Side chains at the interface of a minibinder and DNA-binding protein HU

The surface that the binder covers on DNA-binding protein HU, from Teredinibacter turnerae, is largely hydrophobic. The target's helices offer leucines and valines, its neighboring strands add phenylalanines and an isoleucine, and charged residues lie alongside. The binder is a three-helix miniprotein of 87 residues. All structures and outcomes here come from computation, and none from experiment.

Target sequence: MRKTDLVKQLCTLGELNRVQADDVVEAIVEQVTNALARGERVQLPGLGSFSVRHRNAHTGINPQTGEALRIAAKNQIFFKAGKRLRDPFQHKE

Starting binder sequence: MSRKERLARIVAAALERLFDKLMRLVPDPLEGVESLLKAHRDFHAGAMLWLRMKGYSREIIEAFDEGFTRIARKLEREKEEIRRERQ

Predicted structure:
């Protein structure tokens, strides 16, 4: 896939008819989700990246009772913002 | 329908399709929707800043903000539905 600037691509969709816009959106979404299913990170230049993190099942301790506690395996969807966007002087409002 | 409303709907539809497919990567639906809400909050905030840094018009920024907000509301509703089913 060429440059993956999804925000820019979405901005141009307003010039397409509904059927064409739906087709373009589906193609973009399919490429992103297929990459994530393969365990790859999906980089959005300037914005950040999506990834899926797997956490294995393990045994912990209930700190209140001292009893063993089984913690199930998990998959988590994660977005990490790009370094430039995490400028400490950023205004939130 | 205005251009702003059309763009907001396109953004929301794209995010909905993306997140529906991402949910399939997480077997537990509650963990999936909670994970997506967290990722969506970070993505939404980053996208708004990125659009401002790139100099997109207020109309475009507001359309994207509305699209992201619609999906956050949908995910919150799905989370509450799953929690009620597990009571």
């Amino acid at each position: 896939m060429r440059k993956t600037d999804l925000v820019k691509q979405l901005c141009t969709l307003g010039e397409l008819n509904r059927v064409q816009a739906d087709d373009v959106v589906e193609a973009i979404v399919e490429q992103v989700t297929n990459a994530l299913a393969r365990g790859e990170r999906v980089q959005l230049p300037g914005l950040g990246s999506f990834s899926v993190r797997h956490r294995n099942a393990h045994t912990g301790i209930n700190p209140q009772t001292g009893e063993a506690l089984r913690i199930a395996a998990k998959n988590q969807i994660f977005f990490k913002a790009g370094k430039r966007l995490r400028d400490p002087f950023q205004h939130k409002e | 329908m205005s251009r702003k409303e059309r763009l907001a709907r396109i953004v929301a539809a794209a995010l909905e399709r993306l997140f529906d497919k991402l949910m399939r990567l997480v077997p537990d639906p509650l963990e999936g929707v909670e994970s997506l809400l967290k990722a969506h909050r970070d993505f939404h905030a980053g996208a708004m800043l990125w659009l401002r840094m790139k100099g997109y018009s207020r109309e475009i920024i507001e359309a994207f903000d509305e699209g992201f907000t619609r999906i956050a509301r949908k995910l919150e509703r799905e989370k509450e539905e799953i929690r009620r089913e597990r009571q």

Each candidate carries one or more binder mutations and is compared with the incumbent, the best design so far, from which it is made. The starting design is the first incumbent.

The first candidate combines p.Leu18His, p.Ser35Met and p.Gly46Asn, and by the model it is less likely to bind. In the incumbent, Leu18 rests against target Val32, Ser35 hydrogen-bonds to the backbone of target Ile77, and Gly46 grazes target Leu47 and Leu85. The candidate cannot be placed reliably, so its contacts are unknown. Polar groups may be unwelcome beside these hydrophobic residues, but no single mutation can be blamed.

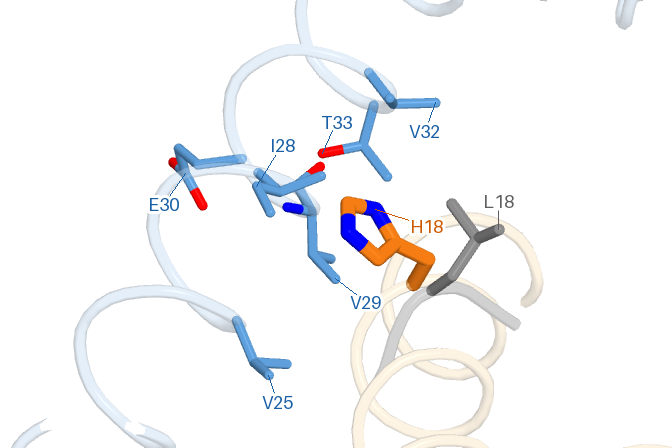
The p.Leu18His mutation overlaid on the incumbent's pose, with the old side chain gray, the new one orange, and target residues including Val29 and Val32 blue. Throughout, dashed lines are the polar contacts of just the one model drawn; the text counts only contacts that most of the models share.

Pairing p.Val26Leu with p.Ser35Leu is predicted to weaken binding. Binder Val26, in a loop, normally lies against target Asn75 and Ile77, so both mutations concern the same strand. No dependable pose emerges, though a leucine side chain at position 35 cannot hydrogen-bond as serine can.

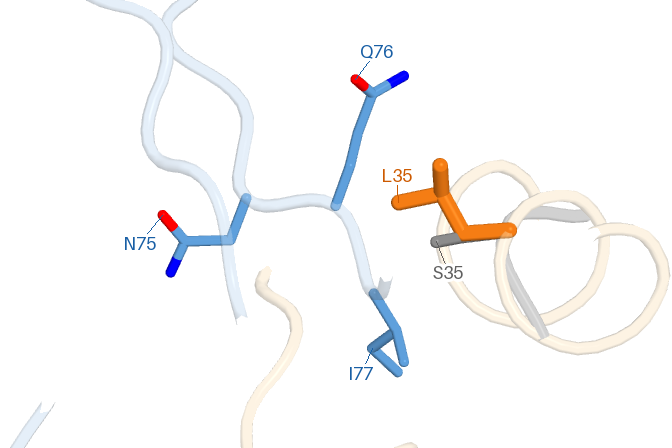
The p.Ser35Leu mutation on the incumbent's pose, beside target Asn75, Gln76 and Ile77.

With p.Ser35Arg and p.Phe64Val, the model again finds binding less likely. Phe64, on the binder's third helix, covers target Val7, Leu10 and Cys11, a patch that valine is probably too small to span. The new pose is uncertain, and losing the serine could matter as much.

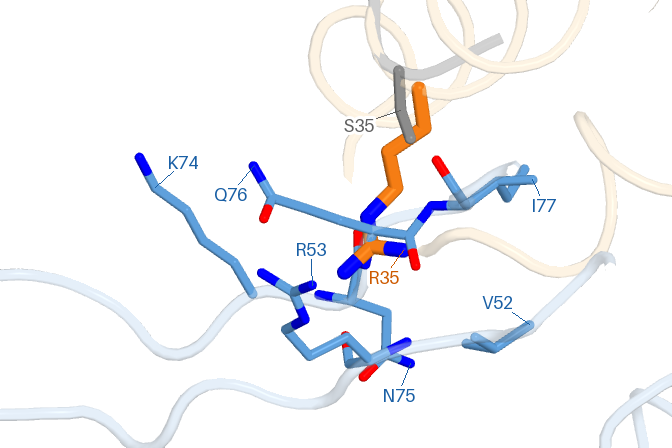
The p.Ser35Arg mutation on the incumbent's pose, near target Val52, Arg53 and Lys74 through Ile77.

On its own, p.Ser35Trp weakens predicted binding and leaves no trustworthy pose. This isolates the position. Methionine, leucine, arginine and tryptophan are all much larger than serine, which suggests that the second helix needs a small residue to approach the backbone of target Ile77 and bond to it.

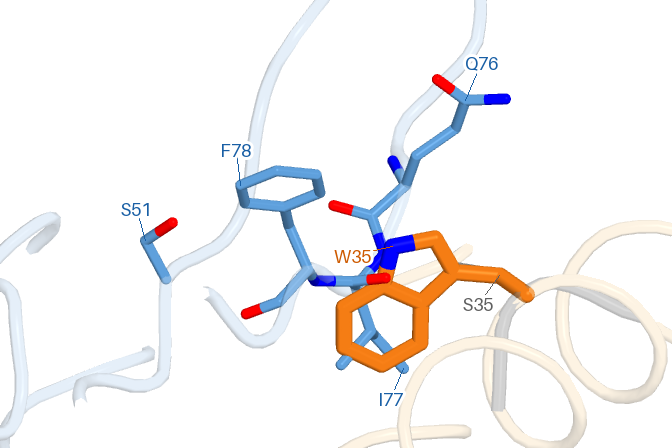
The p.Ser35Trp mutation on the incumbent's pose, with target Ser51, Gln76, Ile77 and Phe78.

One turn along that helix, p.Ala39Val leaves predicted binding about the same. Valine keeps alanine's contacts with target Ile77 and Phe78 and also reaches Phe50. Elsewhere, binder Leu22 gains target Thr33 while binder Leu36 loses target Ile77. The changes may offset one another, and the incumbent stays.

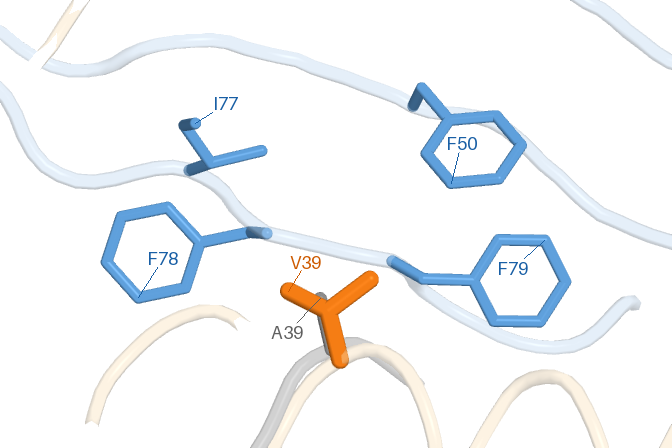
The p.Ala39Val mutation among target Phe50, Ile77, Phe78 and Phe79.

The candidate carrying p.Met53Arg is less likely to bind, by the model. Binder Met53, on the second helix, only brushes target Leu85, and the arginine variant has no reliable placement. The contacts do not explain this result.

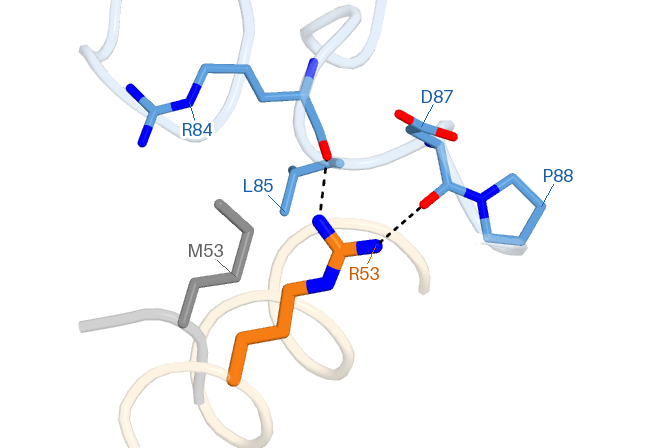
The p.Met53Arg mutation near target Arg84, Leu85, Asp87 and Pro88.

Next, p.Ala39Phe is predicted to weaken binding. Alanine fits against target Ile77 and Phe78, whereas phenylalanine yields no convincing complex. Since valine is tolerated, the space probably admits a small branched side chain but not an aromatic ring.

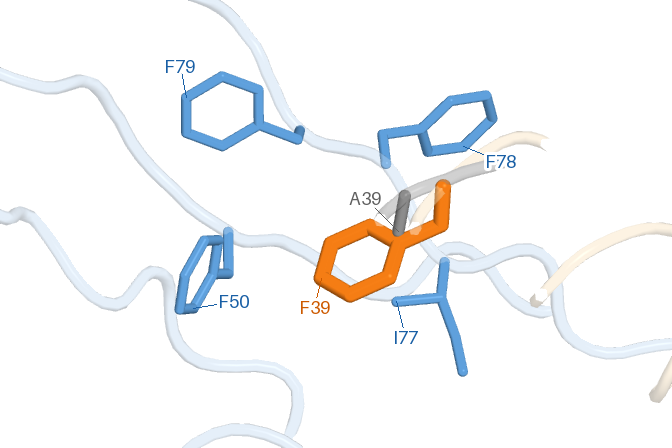
The p.Ala39Phe mutation with target Phe50, Ile77, Phe78 and Phe79.

Together, p.Arg17Ser, p.Asp42Leu and p.Phe43Tyr lower the modelled likelihood of binding. The incumbent's Arg17 forms salt bridges with target Asp22 and Glu26 and lies along Val25 and Val29. Binder Asp42 touches target Phe79, and binder Phe43 nestles among target Leu44, Phe50 and Phe79. Removing the charge or burying a tyrosine hydroxyl could be costly, but the pose is unresolved and the effects cannot be separated.

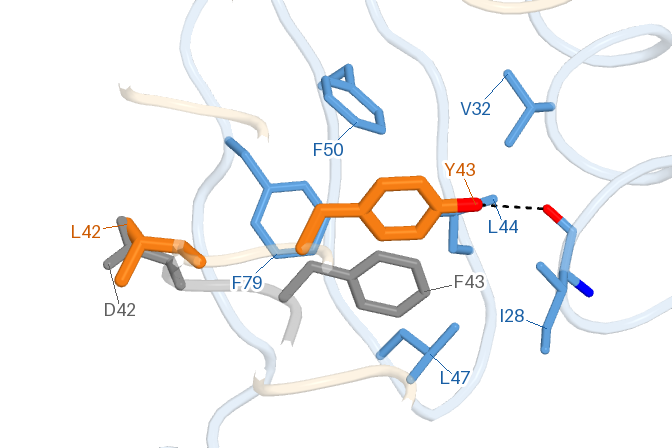
The p.Phe43Tyr and p.Asp42Leu mutations, with target residues including Leu44, Phe50 and Phe79.

For p.Leu22Phe with p.Met53Val, the prediction is weaker binding. Binder Leu22 contacts target Ile77, where a rigid ring might crowd the strand. There is no firm pose to confirm this, and position 53 may contribute too.

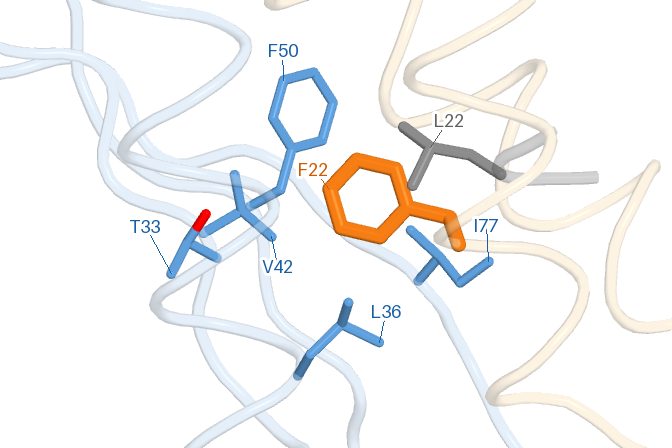
The p.Leu22Phe mutation amid target Thr33, Leu36, Val42, Phe50 and Ile77.

A candidate with p.Leu25Lys, p.Val26Lys and p.Tyr56Phe is computed to be less likely to bind. Binder Leu25 sits against target Leu36 and Ala37, binder Val26 against target Asn75 and Ile77, and binder Tyr56 against target Cys11. The new contacts cannot be established, but charged lysines plausibly suit this mostly nonpolar surface poorly.

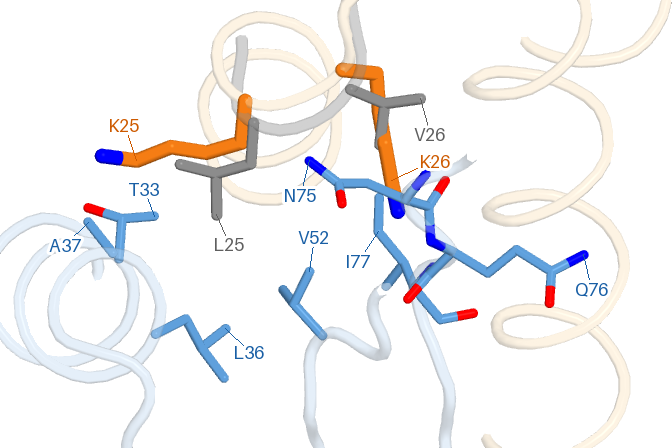
The p.Leu25Lys and p.Val26Lys mutations on the incumbent's pose, near target Leu36, Ala37, Asn75 and Ile77.

Combining p.Lys21Arg, p.Glu31Asp and p.Leu49Arg makes little difference to predicted binding. Binder Arg21 retains contact with target Val29 and Thr33 but lacks lysine's salt bridges to Glu26 and Glu30. Binder Asp31 still meets target Lys74. Binder Arg49 lies against target Leu85 and hydrogen-bonds to its backbone, where leucine made only glancing contact. Gains and losses may balance, and none of these mutations is kept from this candidate.

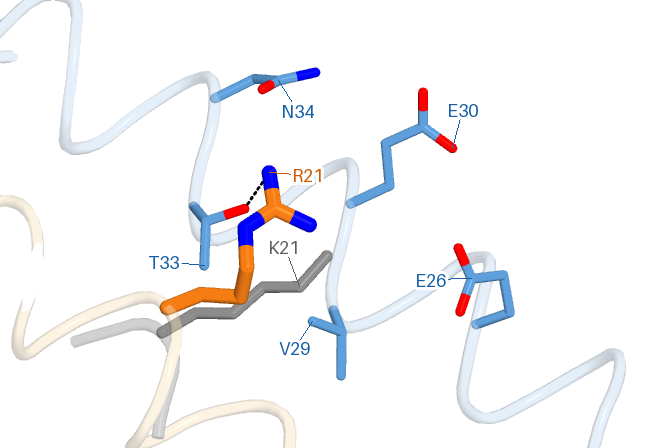
The p.Lys21Arg mutation beside target Glu26, Val29, Glu30, Thr33 and Asn34.

The set p.Leu18Ile, p.Phe43Thr and p.Trp50Ser is expected to weaken binding. Binder Trp50 spreads across target Val7, Gly46 and Leu47, and binder Phe43 occupies the patch around target Phe50. Replacing both rings with small polar groups probably removes much hydrophobic burial, while isoleucine may alter the fit against target Val32. No credible pose remains.

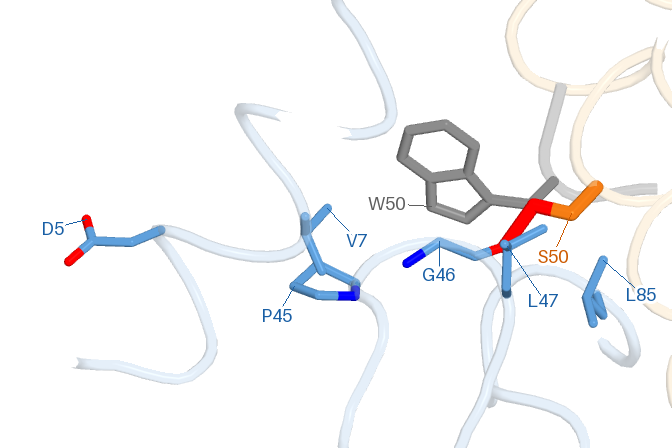
The p.Trp50Ser mutation with target residues including Asp5, Val7, Gly46 and Leu47.

Taken alone, p.Lys21Arg is predicted to strengthen binding, and this candidate becomes the incumbent. The binder shifts, and its residue 21 leaves target Glu26, Val29, Glu30 and Thr33 for Leu36 and Gly39. Along the first helix, binder Arg6, Leu7 and Ile10 gain contacts with target Glu15, Leu16 and Leu10, respectively. Binder Arg17 loses target Asp22 and Val29, and binder Leu25 loses target Leu36. The benefit may come from the overall repositioning, which is not seen when the same mutation accompanies p.Glu31Asp and p.Leu49Arg.

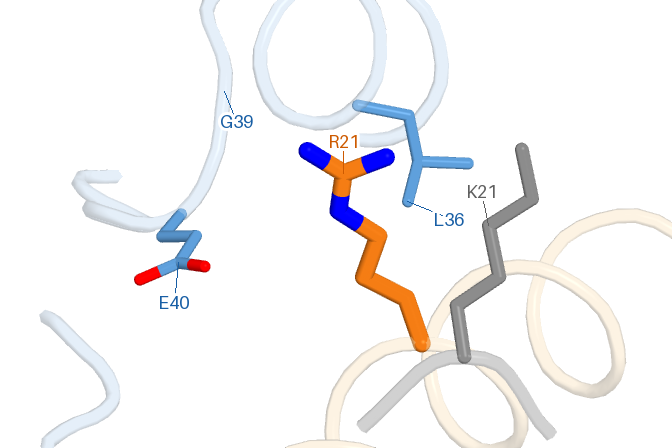
The p.Lys21Arg mutation, with the previous binder overlaid on the new pose, near target Leu36, Gly39 and Glu40.

On this background, p.Arg17Phe makes binding less likely, by the model. Binder Arg17 now makes only faint contact with target Leu36, and the variant cannot be positioned with confidence, so the contacts offer no clear explanation.

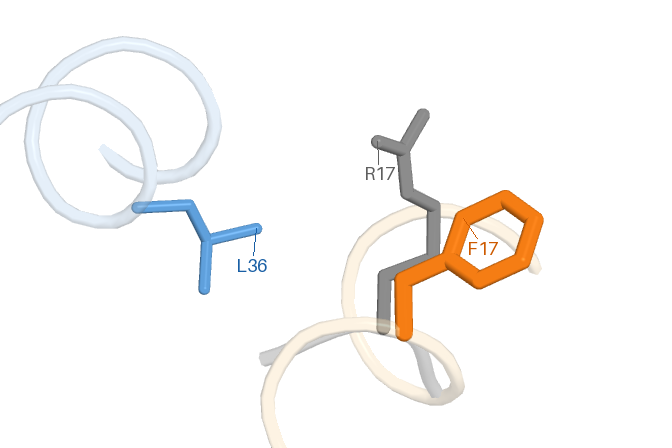
The p.Arg17Phe mutation on the incumbent's pose, beside target Leu36.

Introducing p.Ala14Phe with p.Leu36Ala is predicted to strengthen binding greatly, and both are carried forward. Where binder Ala14 touches only target Val29, phenylalanine reaches Leu6, Leu10, Val25, Ile28 and Val29. Shortening binder residue 36 leaves it scarcely in contact with target Ile77. The pose shifts again: binder Leu7 meets target Cys11, binder Arg17 regains target Val29, and binder Arg21 forms a salt bridge with target Glu26, while the recently gained contacts of binder Arg6, Leu7 and Ile10 disappear. The ring probably fills a hydrophobic hollow between the target's helices, and the alanine may give the binder room to settle, but neither mutation is tested alone.

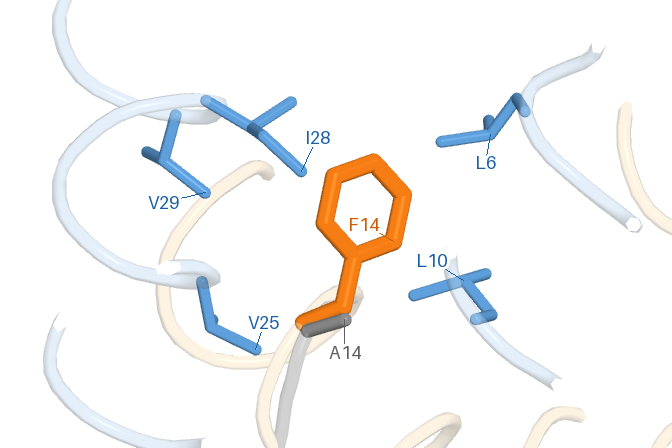
The p.Ala14Phe mutation, with the previous binder overlaid on the new pose, among target Leu6, Leu10, Val25, Ile28 and Val29.

With p.Leu7Ile, p.Ile10Val and p.Pro27Ser, the model finds the candidate more likely to bind, and it replaces the incumbent. Binder Ile7 keeps the contact with target Cys11, and binder Val10 touches target Leu10 as well as Leu13. In the binder's loop, Pro27 skims target Asn75, whereas serine makes no consistent contact. Binder Arg6 now rests on target Gly14, and binder Arg9 on target Arg18, despite their like charges. A snugger fit of the first helix is a plausible cause, though the credit belongs to the mutations as a group.

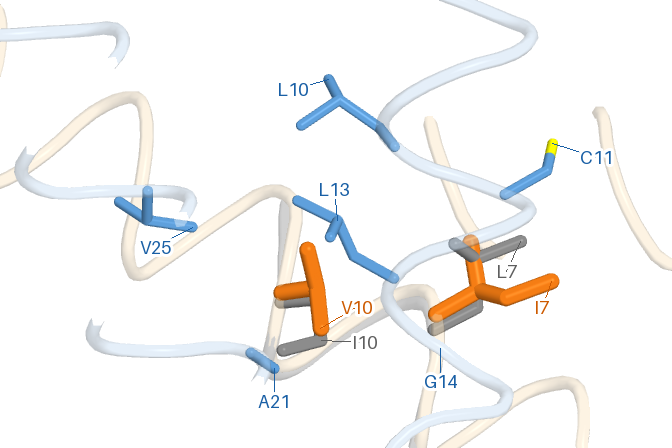
The p.Ile10Val and p.Leu7Ile mutations, with target residues including Leu10, Cys11, Leu13 and Gly14.

This candidate is the best overall and is predicted to be far more likely to bind than the start. It carries p.Leu7Ile, p.Ile10Val, p.Ala14Phe, p.Lys21Arg, p.Pro27Ser and p.Leu36Ala, and its interface is modelled with confidence.

Final binder sequence: MSRKERIARVVAAFLERLFDRLMRLVSDPLEGVESALKAHRDFHAGAMLWLRMKGYSREIIEAFDEGFTRIARKLEREKEEIRRERQ

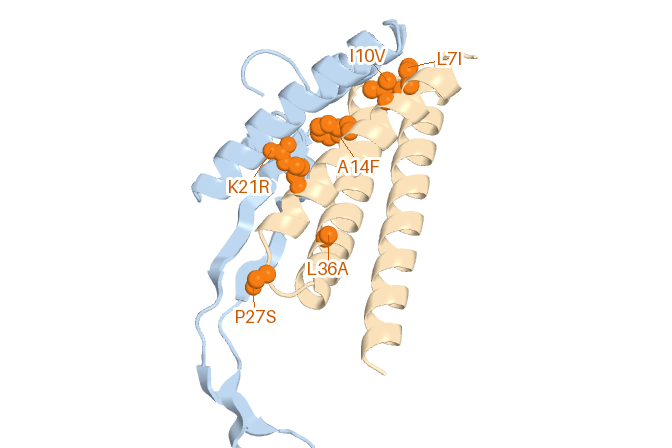
The whole final complex, with the target pale blue, the binder pale orange, and side chains that differ from the start as orange spheres.

Against this target, the predictions favor a binder that covers both helices and strands with well-fitted hydrophobic side chains. Facing the target's helices, that means an aromatic ring at binder position 14, branched aliphatic residues at 7 and 10, and retention of Trp50 and Phe64. Along the strands, it means binder Phe43 against target Leu44, Phe50 and Phe79, supported by aliphatic residues at binder positions 18, 22, 25 and 26. Binder arginines at 17 and 21 complement target Glu26.

Where the second helix passes target Ile77, the predictions favor small side chains: serine at 35 for its hydrogen bond to the target's backbone, alanine or valine at 39, and alanine at 36 in company with binder Phe14. They disfavor bulk at 35, a ring at 39 or 17, and arginine at 53. On the less direct evidence of combined mutations, they also argue against placing polar or charged groups at the binder's hydrophobic contacts or shrinking its aromatic anchors.